The target was a SnoaL-like domain-containing protein from the fungus Exophiala, or possibly one domain of it. Its site combined a C-terminal helix, a shorter helical segment, and the strands and loops around them. The binder was a three-helix miniprotein of 66 residues.

Target sequence: MGNNTADTQWPLATVVSEDKKELLDRYFSLLDINEPTSGEKIAQLYTEDGWLLGPAGLVKGREAIKASREHAWVVIKKRTHKLIRVYAFDTEANDLLIIGNAVQGLANEKTVSGEWVARICFDKSSAGDVQLKSHQVWAVPMTQRGLEALQIYKDRH

Starting binder sequence: NIMNEEEKEQFVEDMREIVKLEFDLENPDDRDIFDALMDVIKEAAKKNDDRGELLDIVKDLIQNLV

Nothing was assayed: all structures and effects on binding were predicted by a model.

At the outset, the binder's first helix lay along target G146, A149, L150 and Y153, and its second crossed target V74, V75, L106 and V112. The third helix and tail ran from target Y153 past P55, A56 and H71 to R79 and Q104. Each variant was compared with its parent, the best design up to that point.

Incorporating E22S and A36S was predicted to reduce affinity sharply. Binder E22 had hydrogen-bonded to the backbone of target G146 and L147, while binder A36 rested on target L106. The variant could not be placed on the target with confidence, so neither serine could be singled out, and both were dropped.

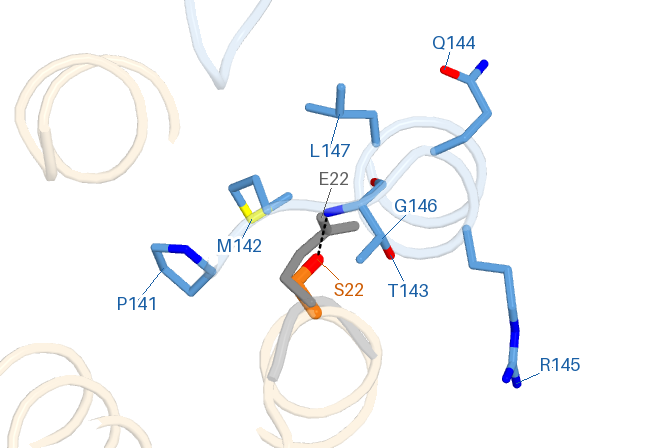
E22S beside target P141, G146 and L147, with the old side chain in gray, the new one in orange and target residues in blue. Here and below, any dashes link polar atoms that lie close in one sampled model; the text follows the consensus of the predictions, so the two can differ.

The modelled effect of A36V with I57T was strongly detrimental. Binder I57 had only grazed target H71, and again no reliable complex emerged. A branched valine may have crowded the space beside target L106, though the threonine could also have contributed. The parent was kept.

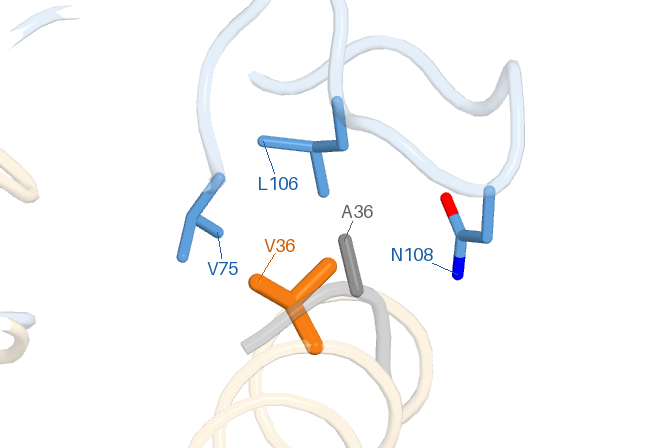
A36V near target V75, L106 and N108.

With E22M alone, the binder was predicted to hold the target more tightly. Methionine gave up the glutamate's backbone hydrogen bonds but stayed against target G146, and binder I57 settled onto target H71. Burying a carboxylate costs hydration, so an uncharged chain may have suited this spot better despite the lost bonds. This variant became the parent.

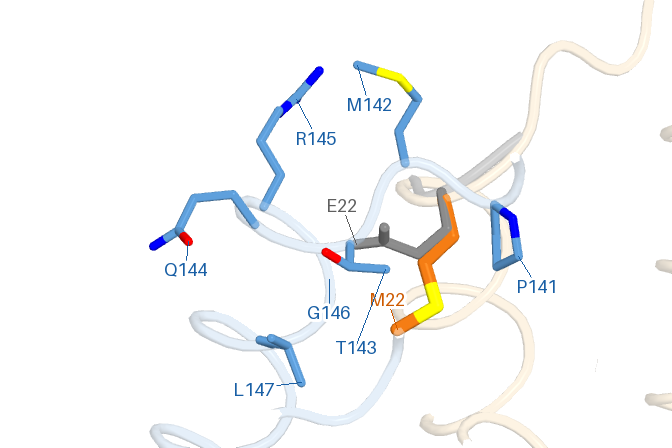
E22M beside target P141, T143, G146 and L147.

For L21K with I62A, the direction of predicted binding was downward. The lysine traded leucine's contact with target G146 for A149, and its backbone bonded to target T143, but it placed a positive charge by target R145. The alanine lost most of isoleucine's hold on target P55 and A56. Either could have been costly, and neither was retained.

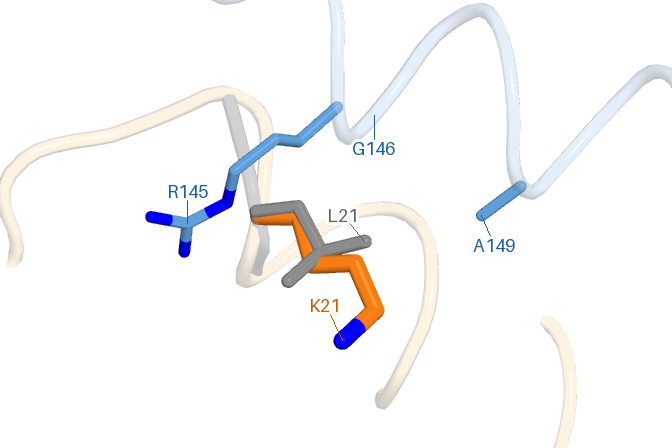
L21K near target R145, G146 and A149.

When it came to D30E with V40A, predicted binding improved. The longer glutamate lay against target V140, which aspartate had hardly reached, while alanine largely withdrew from target V74 and V75. Binder M22 also met target T143, and binder V66 met target P55. Extra reach at one position and less bulk at the other may have eased the seating of the second helix. Both substitutions were carried forward.

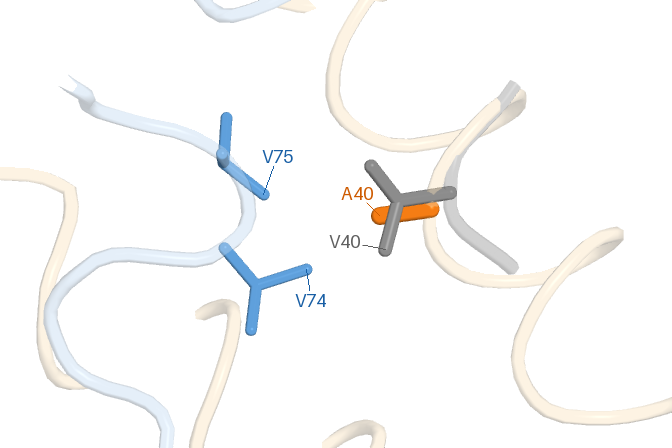
V40A opposite target V74 and V75.

Incorporating D29M was not expected to alter affinity appreciably. Methionine lay on target V112 just as aspartate had, suggesting that this contact did not depend on charge. The parent stood.

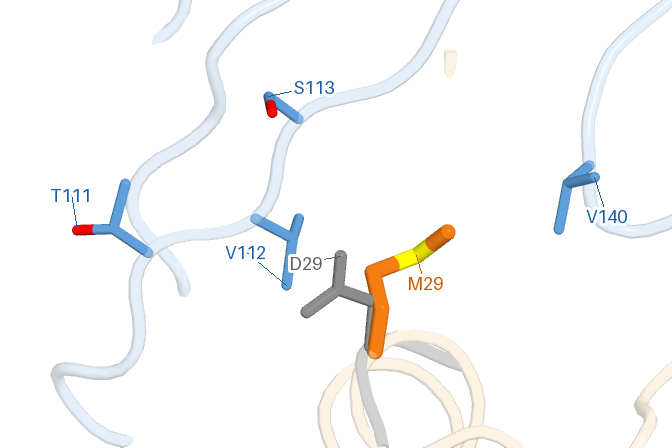
D29M near target V112, S113 and V140.

The computed effect of K47E on binding was detrimental. Neither side chain made a lasting contact with the target, so the interface did not explain the result. The charge reversal was discarded.

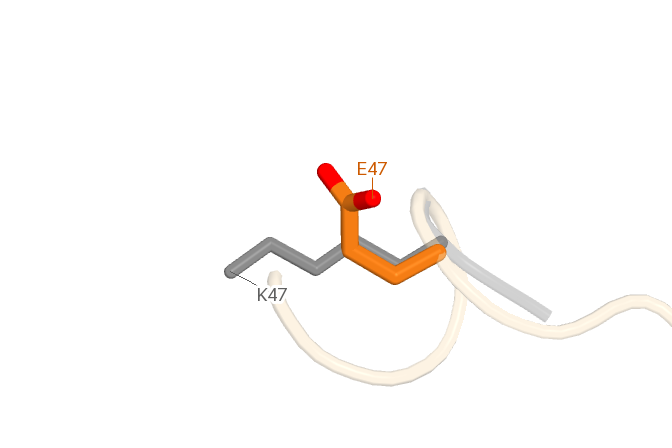
K47E, with no target residue close enough to be drawn.

Once V19A, K59V and L61Y were introduced together, the binder was predicted to bind more tightly. Binder position 19 stayed clear of the target, and valine kept the lysine's contact with target L150, without its charge. Tyrosine covered target V74 and V75 as leucine had, and extended to H71, a plausible partner for an aromatic ring. Binder M22 and F23 also gained contacts with target P141 and V140, respectively. The credit could not be divided, and all three entered the parent.

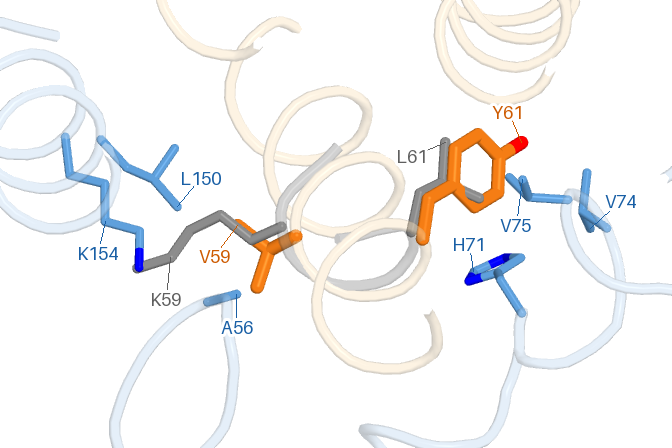
L61Y and K59V among target H71, V74, V75, L150 and K154.

For E30V, predicted binding moved steeply downward. Valine touched target P141 instead of V140, while binder M22 and L65 lost P141 and binder V59 lost target L150. The short, branched side chain seemed to disturb packing well beyond its own position. Glutamate was retained.

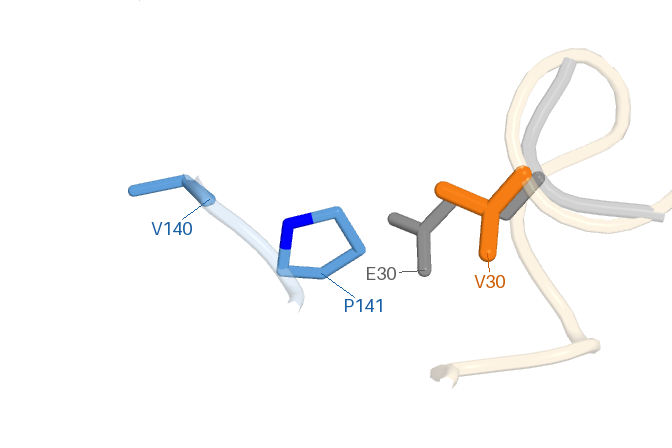
E30V beside target V140 and P141.

With the reversion A40V, modelled binding got worse. Valine restored the packing against target V74 and V75, yet the added contact did not pay, perhaps because the gap better accommodated a methyl group. This suggested that alanine had contributed to the earlier paired gain, and it stayed.

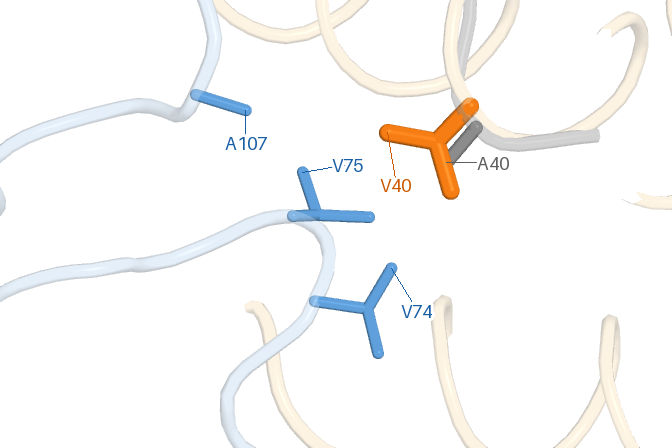
A40V facing target V74, V75 and A107.

Incorporating D29N and E30F was predicted to reduce affinity greatly. Asparagine stayed on target V112 and added a hydrogen bond to the backbone of S113. Phenylalanine shifted from target V140 to P141, which binder M22 and F23 both lost. The resemblance to E30V pointed to binder position 30, without proving it responsible. The pair was rejected.

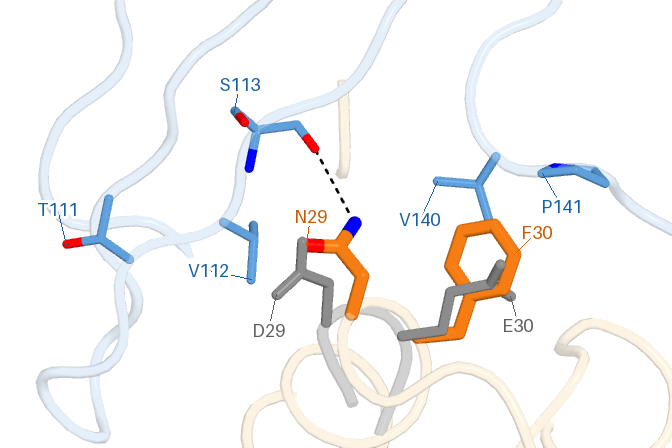
D29N and E30F near target V112, S113, V140 and P141.

The predicted effect of L37N was unfavorable. Asparagine pressed on target V75, which leucine had only brushed, but binder F23 and E30 came away from target V140. A polar amide was probably a poor partner for valine, and asparagine is also a weaker helix former. Leucine remained.

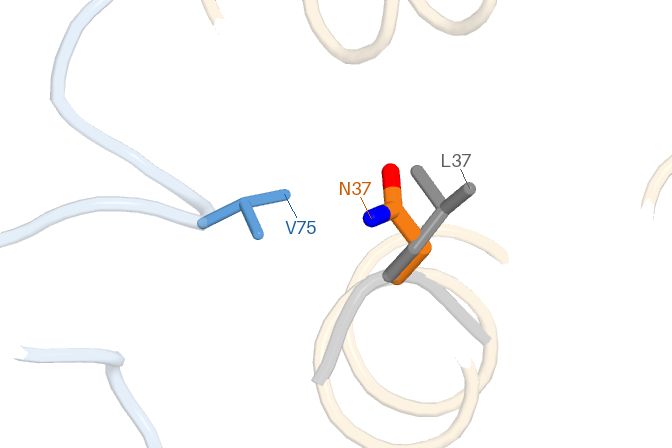
L37N beside target V75.

Carrying K20E and L21M, the binder was expected to bind about as before. Binder position 20 had no stable target contact in either form. Methionine preserved the backbone bond to target T143 and the packing on R145, and added A149 without evident benefit. The parent was unchanged.

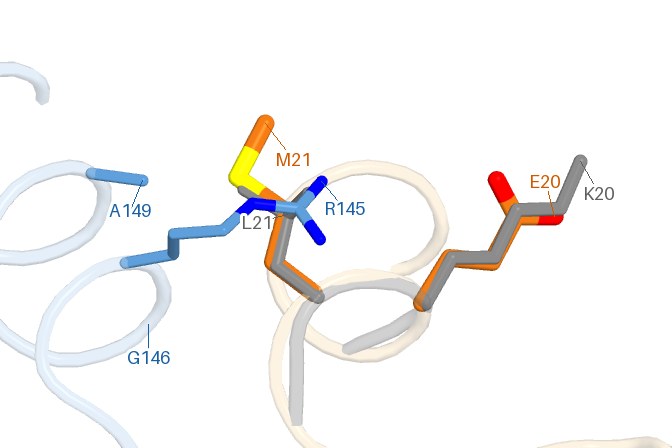
L21M and K20E, with target R145, G146 and A149.

For I57M, predicted binding showed no clear direction. Both side chains lay against target H71, which apparently accepted either hydrophobic shape. Isoleucine was kept.

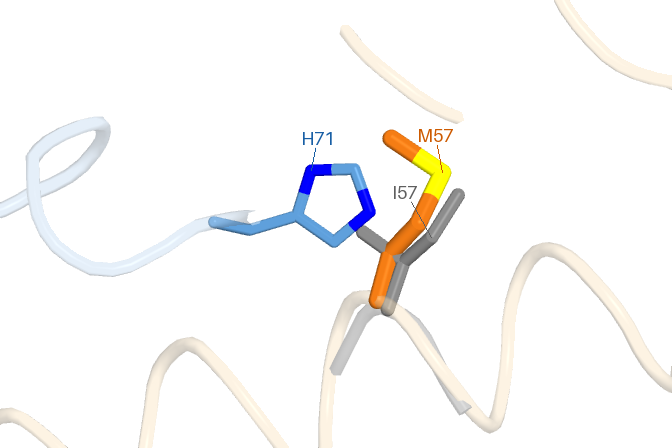
I57M beside target H71.

As for D14V, V59I and Y61F together, computed binding got much worse. Binder position 14 remained on target Y153, but isoleucine moved from target L150 to K154. Phenylalanine, lacking the tyrosine hydroxyl, left target H71 and V74 and lay on V75 and I76. Contacts of the binder's first helix shifted too, suggesting a broad reseating that could not be assigned to one substitution. None was adopted.

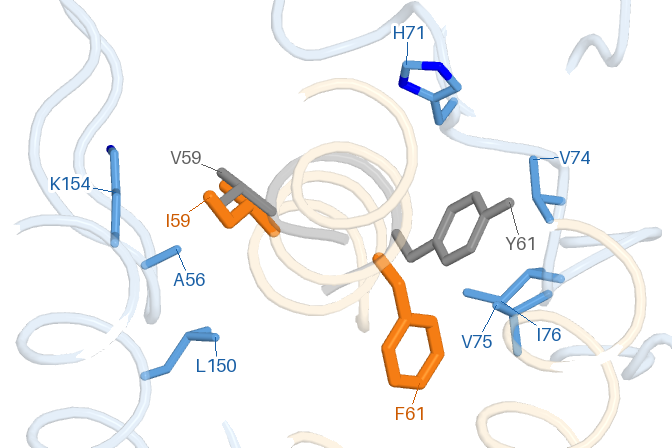
Y61F and V59I among target H71, V74, V75, I76, L150 and K154.

Incorporating A40P was predicted to lower affinity. Proline packed against target V74, but binder F23 and E30 lost target V140. Proline is bulkier than alanine and cannot donate a helical hydrogen bond, so it may have both crowded and distorted the second helix. Alanine stayed.

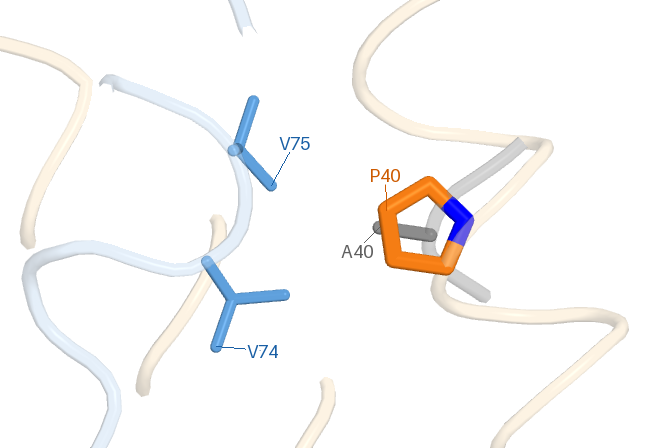
A40P opposite target V74 and V75.

The modelled effect of I33K with A36T was severely detrimental. Lysine remained on target L106 and V112 and hydrogen-bonded to Q104. Threonine left target L106 for V75 and A107 and bonded to N108, while binder D32 lost its backbone bond to that residue. The new polar bonds probably did not repay placing a charge and a larger side chain on a hydrophobic patch. Both were discarded.

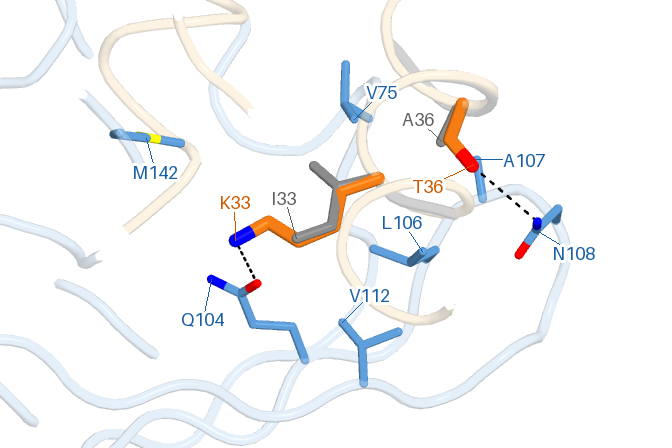
I33K and A36T among target V75, Q104, L106, N108 and V112.

With I62K, the binder was predicted to hold the target more loosely. Lysine only skimmed target P55 and A56, where isoleucine had packed. Together with the earlier alanine variant, this suggested a need for a substantial nonpolar side chain. The parent was retained.

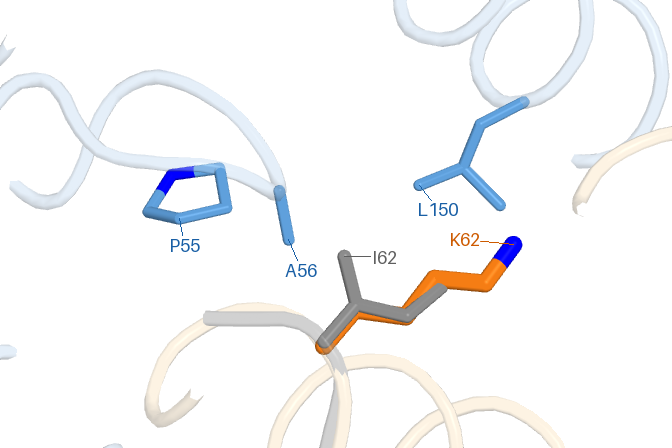
I62K near target P55, A56 and L150.

For R51I, D60A and I62K combined, predicted binding fell steeply. Binder positions 51 and 60 lost their hydrogen bonds to target Y153 and H71, respectively. This time the lysine packed on target P55 and A56 and bonded to the P55 backbone. The decline exceeded that of I62K alone, suggesting that one or both lost bonds mattered. The variant was set aside.

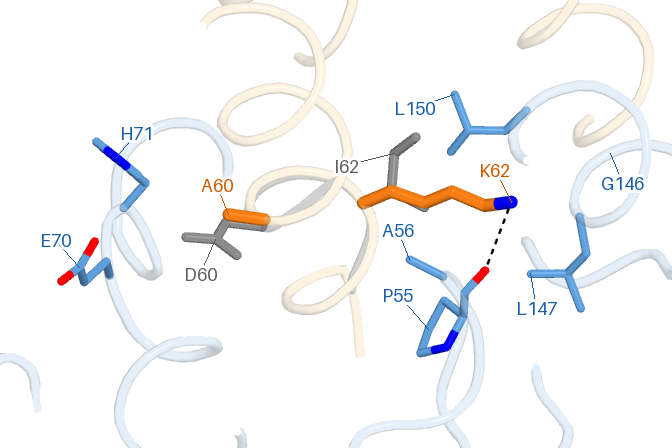
I62K and D60A among target P55, A56, E70, H71 and L150.

The best design overall therefore carried V19A, E22M, D30E, V40A, K59V and L61Y. It was predicted to bind far better than the starting design, with a confidently modelled interface.

Final binder sequence: NIMNEEEKEQFVEDMREIAKLMFDLENPDERDIFDALMDAIKEAAKKNDDRGELLDIVVDYIQNLV

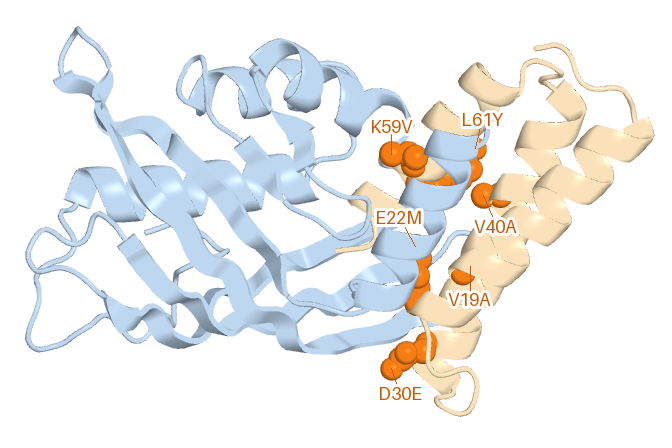
The final complex, with the target in pale blue, the binder in pale orange and side chains that differ from the start as orange spheres.

For this target, the predictions favored methionine at binder position 22 against target P141 and G146, glutamate at 30 against target V140, a small alanine at 40 opposite target V74 and V75, and isoleucine at 62 on target P55 and A56. Support for binder I33 and A36 on target L106, V59 on target L150, Y61 on target H71, V74 and V75, and the hydrogen bonds of binder R51 and D60 came only from combined substitutions. Binder F11, M15 and I18 on target Y153, and the hydrogen-bonding binder residues Q63 to L65, also formed the interface but were never varied. Binder positions 21, 29 and 57 tolerated methionine.

The predictions argued against valine at binder position 30, valine or proline at 40, asparagine at 37, glutamate at 47, lysine at 62 and, less certainly, anything larger than alanine at 36. Many of the disfavored variants loosened the packing of binder M22, F23 or E30 on target V140 and P141, and a new contact or hydrogen bond elsewhere did not make up for it.